# A minibinder against the DnaJ helix and loop site

A tyrosine on a loop marks this site on the molecular chaperone DnaJ from Bacteroidales. Beside it runs a helical face bearing cysteine, valines and isoleucine, bordered by charged residues.

Target sequence: MNLVKSIFRHFRRKRILDCEDCNNVVNSIAKAKSLHKRLIVLSHPDKNPNKIELATKISESINENRYNYKELLKLEQQIKNELL

Starting binder, 93 residues: SLKALRRARNKRIKKKLLPIFRKQIEKMVAEGGNEIDIDEIVAQFPEDERELVREAAEALQEAIKQFAGLSPKTKLKQLLTIAEKIGDQFFDQ

In silico complex, binder last:
Amino acid sequence: MNLVKSIFRHFRRKRILDCEDCNNVVNSIAKAKSLHKRLIVLSHPDKNPNKIELATKISESINENRYNYKELLKLEQQIKNELL
Amino acid sequence: SLKALRRARNKRIKKKLLPIFRKQIEKMVAEGGNEIDIDEIVAQFPEDERELVREAAEALQEAIKQFAGLSPKTKLKQLLTIAEKIGDQFFDQ
Repeated sequence: MNLVKSIFRHFRRKRILDCEDCNNVVNSIAKAKSLHKRLIVLSHPDKNPNKIELATKISESINENRYNYKELLKLEQQIKNELL
Repeated sequence: SLKALRRARNKRIKKKLLPIFRKQIEKMVAEGGNEIDIDEIVAQFPEDERELVREAAEALQEAIKQFAGLSPKTKLKQLLTIAEKIGDQFFDQ
């Protein structure tokens, strides 16, 4: 019993100390996947018929940055400012 | 069931893919680069698996960009850990 709890505490401490940046990167990838799905719908040329060329360019940027959460946040703001 | 078949497929893909990611990361770090060869990775899988494999490989490439400034030893350690986590994220349904 104490050995099992000791092993569990060891893995938890090791994960925190050794992998916090890894967890942050993996979490940002997961957030980027969710945000990409929302943004690609909003930027679709069919939803933006009066600005087809701009919507297409933004959609291309969204796909180029599919896993880059920070860049997708910038593109979300661009959608709000220029397409909505 | 279809869920059981999909889970078995994903487990097989992950088991094959993680060693490939490891070799790509080790080669990249040894050569002092920051890019893996995604097309080479994807080509090792049947056509019906390539989209999912490409998505996982593109996520790994994004992670590599975020760690580009690290020393070779730290980069190798961190990216091998990240590759395993990406495999879990994409293939543990």

The binder's helix 3 lies against target Tyr67 and Val25, while helix 4 follows the target from Cys22 to Lys33. All structures and binding changes here are computed, not measured. Substitutions are always in the binder, and the residues they touch belong to the target.

## Target Asp21 and the Tyr67 loop

Trial 1 changes Gln78, which touches Cys22 from helix 4, to Lys. The variant is predicted to be a better binder than the start. Lys78 keeps that contact and adds a salt bridge to Asp21, so charge pairing probably explains the gain. This becomes the working design.

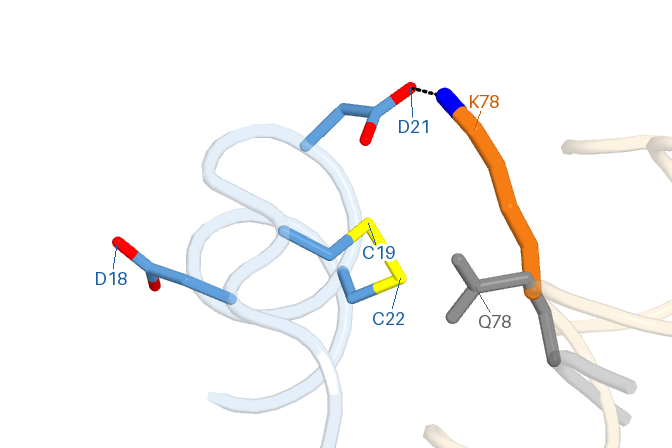
Gln78 to Lys near target Asp21 and Cys22, with the old side chain gray, the new one orange and target residues blue. In every panel, a dashed line is a polar contact in that particular model; the description keeps to bonds found in a majority of the models.

Trial 2 combines Glu58 to Trp, Phe67 to Ala and Asp88 to Trp. Glu58 touches Tyr67, Phe67 covers Asp21, Cys22 and Val25, and Asp88 has no steady partner. The substitutions are expected to leave the binder holding less tightly. Trp58 reaches Arg66 and Tyr67, but Ala67 and Trp88 make no lasting contact. Losing the phenyl ring may be the cost.

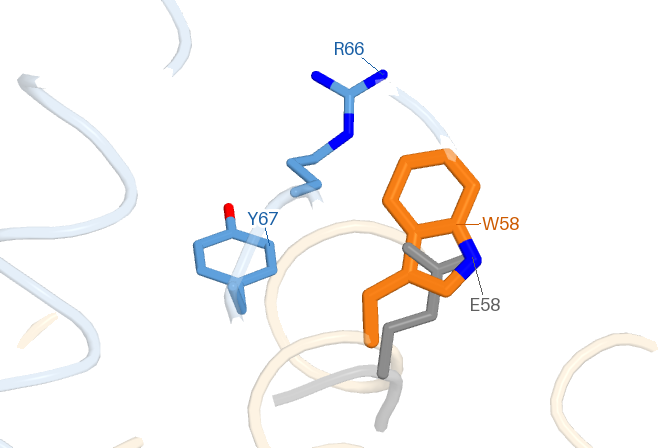
Glu58 to Trp beside target Arg66 and Tyr67.

Trial 3 changes Glu58 to Tyr, Glu62 to Lys and Phe90 to Val. All the original residues touch Tyr67; Glu62 also meets Asn68, and Phe90 meets Lys33. Modelled engagement fades sharply. The binder cannot be placed reliably, so disruption around Tyr67 is only a plausible cause.

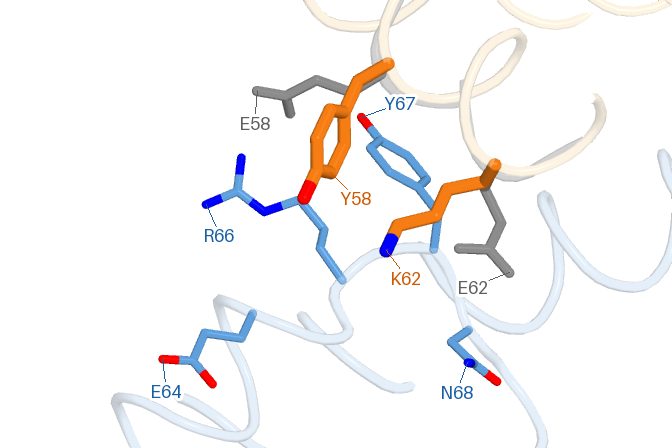
Glu62 to Lys and Glu58 to Tyr near target Arg66, Tyr67 and Asn68.

## The ends of the contact helices

Trial 4 changes Lys77 to Ser and Gln89 to Ile in helix 4, and Asp92 to Glu in the following loop. Only Gln89 has a steady partner, Ala30. The variant is predicted to be about as good as the working design and is set aside. Ile89 meets Val26 instead, while binder Ala59 loses Ile29, perhaps an even exchange.

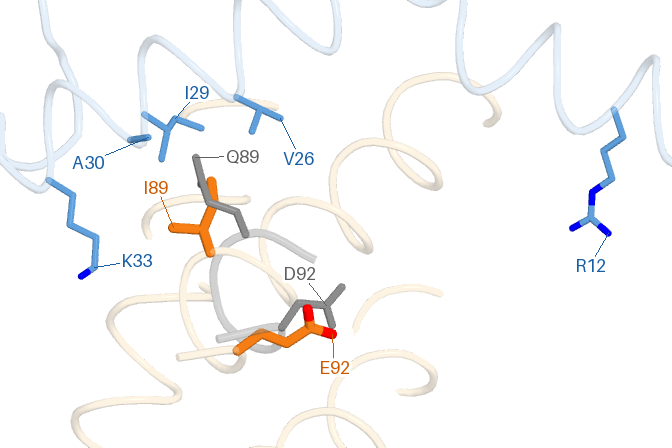
Gln89 to Ile and Asp92 to Glu, with target Val26, Ala30 and Lys33.

Trial 5 changes Glu55, which makes a backbone hydrogen bond with Tyr67 from helix 3, to Tyr. This is expected to loosen binding greatly. Tyr55 lies against Lys33, Arg66 and Tyr67, but binder Glu62 loses Asn68 and Phe90 loses Tyr67. The ring seems to disturb its neighbours' fit.

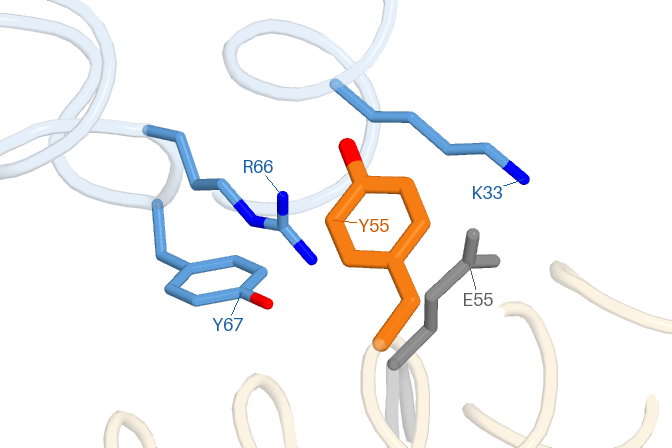
Glu55 to Tyr among target Lys33, Arg66 and Tyr67.

## The target's helical face and its rim

Trial 6 pairs Glu62 to Val with Ile82 to Phe. Glu62 touches Tyr67 and Asn68; Ile82, in helix 4, rests on Cys22, Val25 and Val26. Computed engagement falls steeply, and no dependable arrangement emerges. Crowding at 82 or losing Glu62 could be responsible.

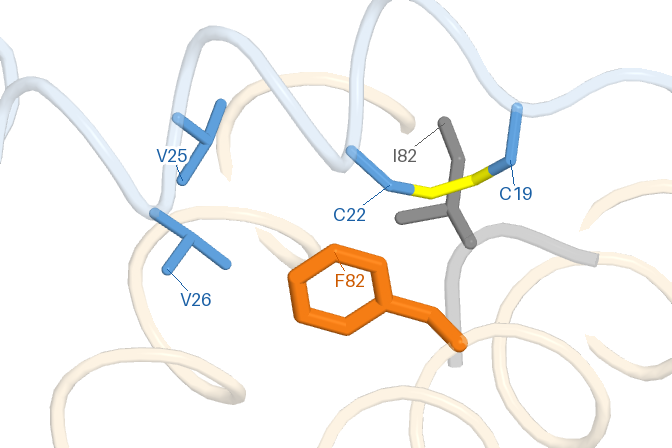
Ile82 to Phe near target Cys22, Val25 and Val26.

Trial 7 changes Lys77 to Ile, Asp88 to Glu and Gln89 to Ile. Of these, only Gln89 consistently touches the target, at Ala30. The variant is predicted to bind about as well as the working design, which stays. Ile89 again shifts to Val26 as binder Ala59 loses Ile29, and the other substitutions find no partner.

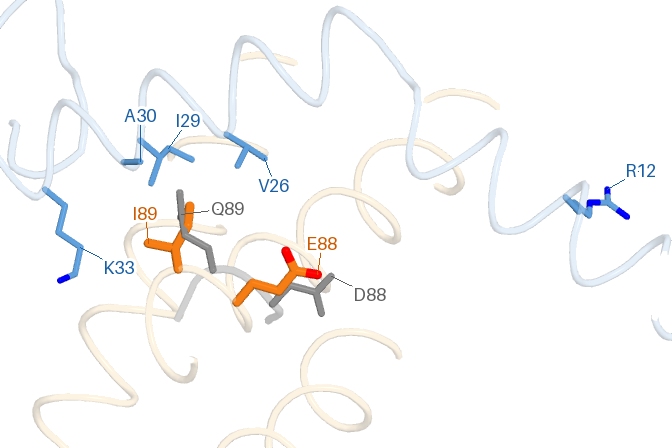
Gln89 to Ile and Asp88 to Glu, with target Arg12, Val26 and Ala30.

Trial 8 joins Ile82 to Ser with Lys85 to Gln. Ile82 covers Cys22, Val25 and Val26, while Lys85 touches Val26 and hydrogen bonds to Asn23. The pair is expected to weaken binding. Ser82 only grazes the target, and Gln85 meets Cys22, Val26 and the Asn23 backbone. Binder Glu55 gains a salt bridge to Lys33, but Ala59 loses Ile29 and Tyr67, suggesting an unhelpful shift of helix 3.

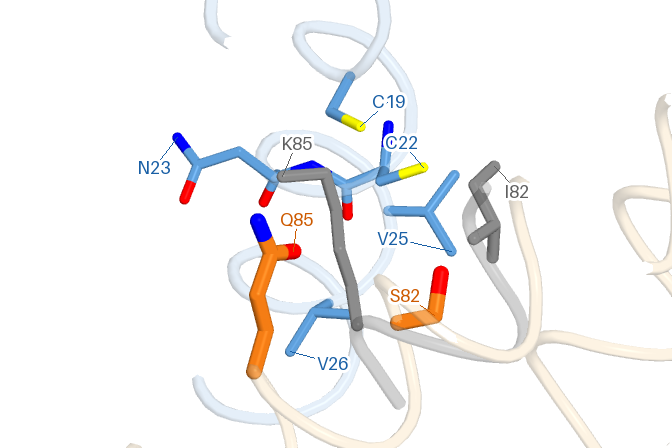
Lys85 to Gln and Ile82 to Ser facing target Cys22, Asn23 and Val26.

Trial 9 changes Lys65, a helix 3 residue without steady contacts, to Arg. Predicted engagement remains about level, and Lys stays. Arg65 merely brushes Asn68, apparently too little to matter.

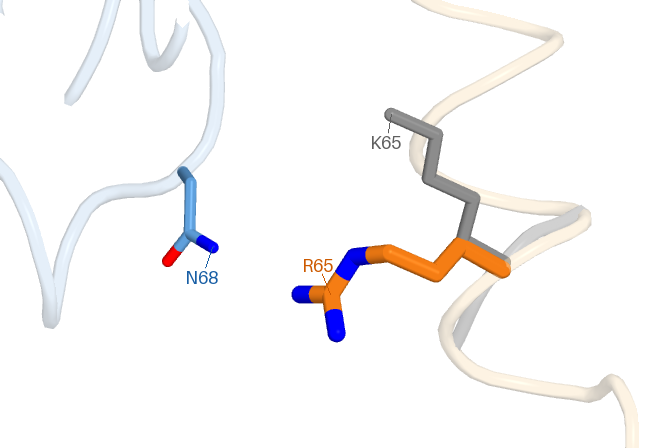
Lys65 to Arg near target Asn68.

Trial 10 changes Lys85 to Met and Gln89 to Leu. Lys85 meets Asn23 and Val26, and Gln89 meets Ala30. The variant is predicted to be a better binder and becomes the working design. Met85 spreads over Ile16, Cys22, Asn23 and Val26, while Leu89 keeps Ala30. Binder Glu84 gains salt bridges to Arg12 and Arg15, and Thr81 hydrogen bonds to Arg15. Nonpolar side chains probably suit this largely hydrophobic face, though neither substitution is tested alone.

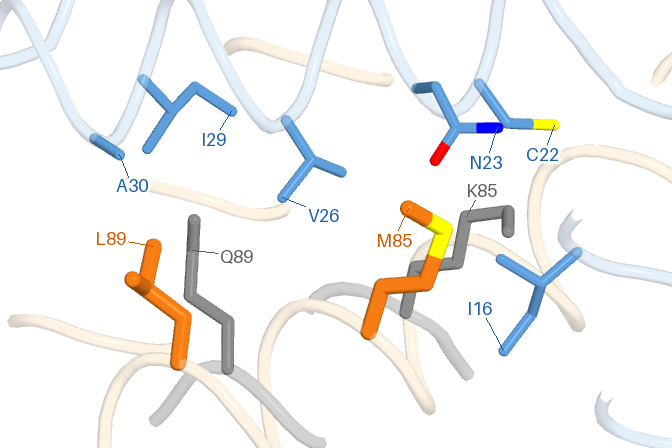
Lys85 to Met and Gln89 to Leu along target Ile16, Val26 and Ala30.

Trial 11 changes Leu89, resting on Ala30, to Ile. The binder is expected to hold less tightly. Ile89 turns to Val26, and binder Thr81 loses its bond to Arg15. Branching nearer the backbone may keep isoleucine from fitting against Ala30 as leucine does.

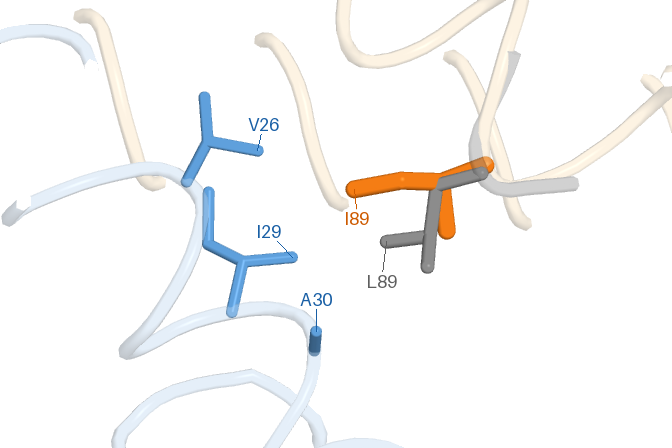
Leu89 to Ile near target Val26, Ile29 and Ala30.

## Helix 3 between target Val25 and Tyr67

Trial 12 changes Glu58 to Thr, Ala63 to Ile and Phe67 to Ser. Glu58 touches Tyr67, Ala63 skims Val25 and Ile29, and Phe67 covers Asp21 and Val25. Modelled engagement fades. Thr58 keeps Tyr67 and Ile63 settles against Val25 and Ile29, but Ser67 has no steady partner and binder Gln66 loses Val25. As in trial 2, removing Phe67 is a plausible but unisolated cause.

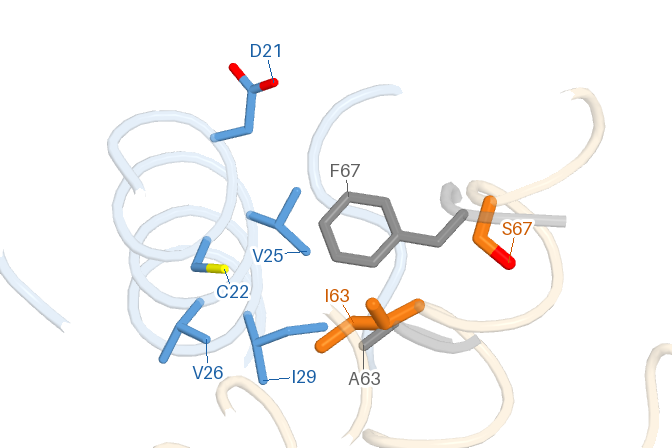
Ala63 to Ile and Phe67 to Ser near target Asp21, Val25 and Ile29.

Trial 13 changes Glu58 to Leu, Lys65 to Arg and Ile82 to Ser. Glu58 touches Tyr67, Lys65 is free, and Ile82 meets Cys22 and Val26. The variant is predicted to be a better binder, and all three substitutions enter the working design. Leu58 lies against Tyr67, while Arg65 and Ser82 make only glancing contact. Binder Glu62 gains Ile29, and Gln66 hydrogen bonds to Ser28. Leucine may suit the aromatic ring better than glutamate, but the credit cannot be divided.

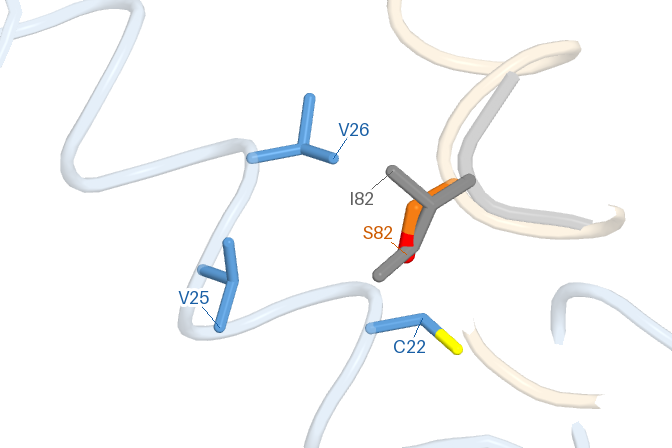
Ile82 to Ser opposite target Cys22, Val25 and Val26.

Trial 14 changes Ala59, which sits against Tyr67, to Tyr. This is expected to leave binding far weaker. Tyr59 reaches Ile29, Ala30 and Lys33, while binder Glu55, Leu58 and Glu62 lose Arg66, Tyr67 and Asn68 respectively. The ring probably wedges helix 3 away from the loop.

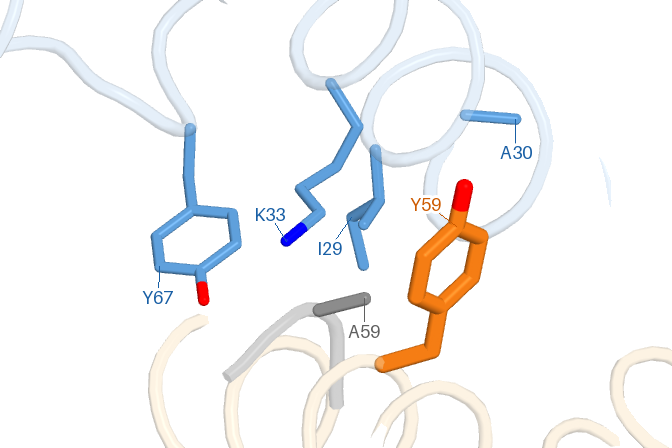
Ala59 to Tyr among target Ile29, Ala30, Lys33 and Tyr67.

Trial 15 pairs Ala59 to Trp with Ser82 to Tyr. Ala59 touches Tyr67, and Ser82 grazes Cys22 and Val26. Computed engagement drops sharply. The binder sits differently, with Trp59 on Cys22 and Val25 and Tyr82 on Val26 and Ile29. The original arrangement apparently lacks room for these rings.

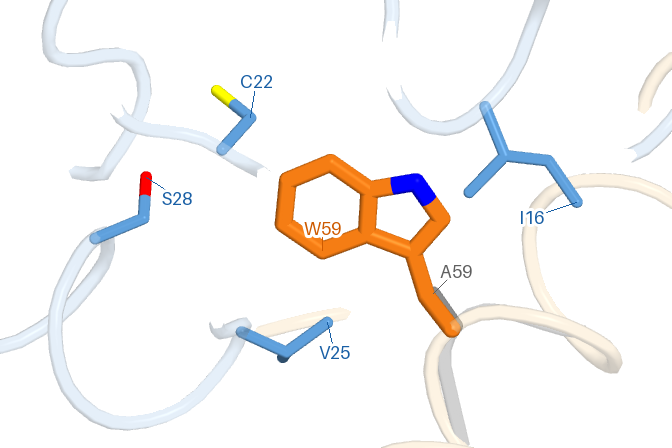
Ala59 to Trp near target Cys22 and Val25, with the old binder laid onto the new pose.

## Around target Ile16 and Ser28

Trial 16 changes Thr81 to Ile and Met85 to Leu. Both original residues touch Ile16 and Cys22, and Met85 also meets Asn23 and Val26. The variant is predicted to roughly equal the working design and is not kept. Leu85 preserves methionine's partners and Ile81 adds Cys19, suggesting some latitude in nonpolar shape here.

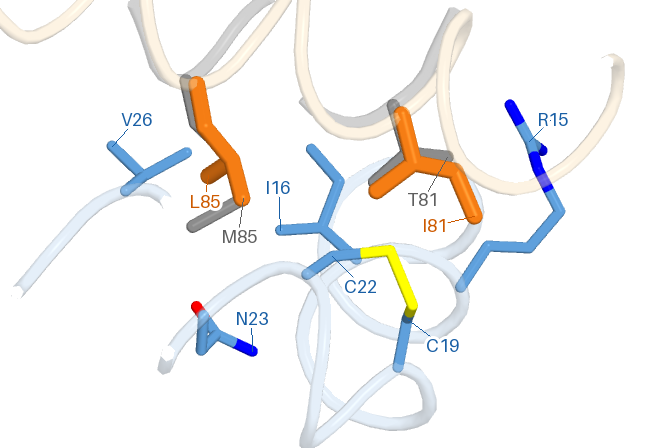
Met85 to Leu and Thr81 to Ile near target Ile16, Cys19 and Cys22.

Trial 17 changes Gln66, which touches Val25 and hydrogen bonds to Ser28, to Asn. The binder is expected to hold about as tightly, and Gln stays. The shorter amide keeps only Val25, so the hydrogen bond seems dispensable.

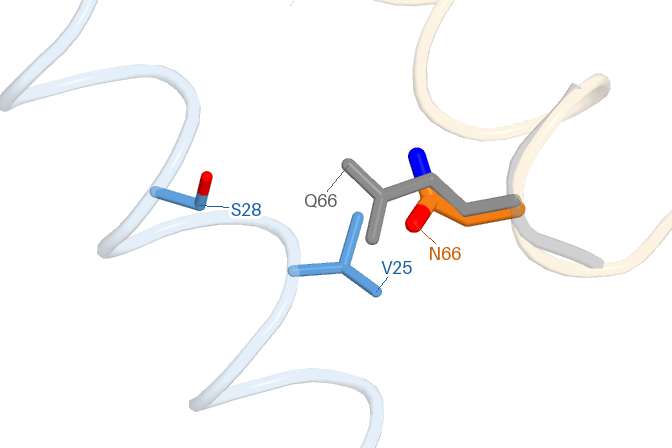
Gln66 to Asn beside target Val25 and Ser28.

## The whole interface

The best design comes from trial 13 and is predicted to bind far better than the start, with a confidently modelled interface. It carries Glu58 to Leu, Lys65 to Arg, Gln78 to Lys, Ile82 to Ser, Lys85 to Met and Gln89 to Leu.

Final sequence: SLKALRRARNKRIKKKLLPIFRKQIEKMVAEGGNEIDIDEIVAQFPEDERELVREAALALQEAIRQFAGLSPKTKLKKLLTSAEMIGDLFFDQ

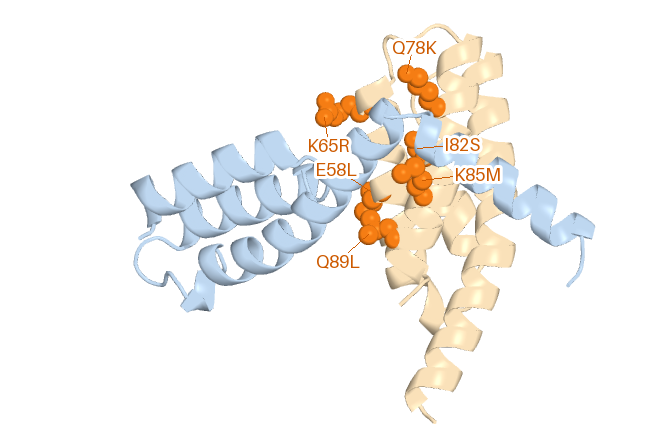
The final complex, with the target pale blue, the binder pale orange and side chains that differ from the start as orange spheres.

On helix 4, the predictions favor nonpolar contacts flanked by matched charges: Met85, or Leu alongside Ile81, over target Ile16 and Val26, and Leu89 against Ala30. Binder Lys78 pairs with Asp21, Glu84 with Arg12 and Arg15, and Asp88 with Arg12. Around the target's Tyr67 loop, they favor binder Glu55, Leu58, a small Ala59, Glu62 and Phe90, with Phe67 and an amide at 66 covering target Val25.

The predictions disfavor Tyr at binder position 55 or 59, and Ile in place of Leu89. Aromatic residues at 82 and removal of Glu62, Phe67 or Phe90 also look risky, although that evidence comes only from combined substitutions.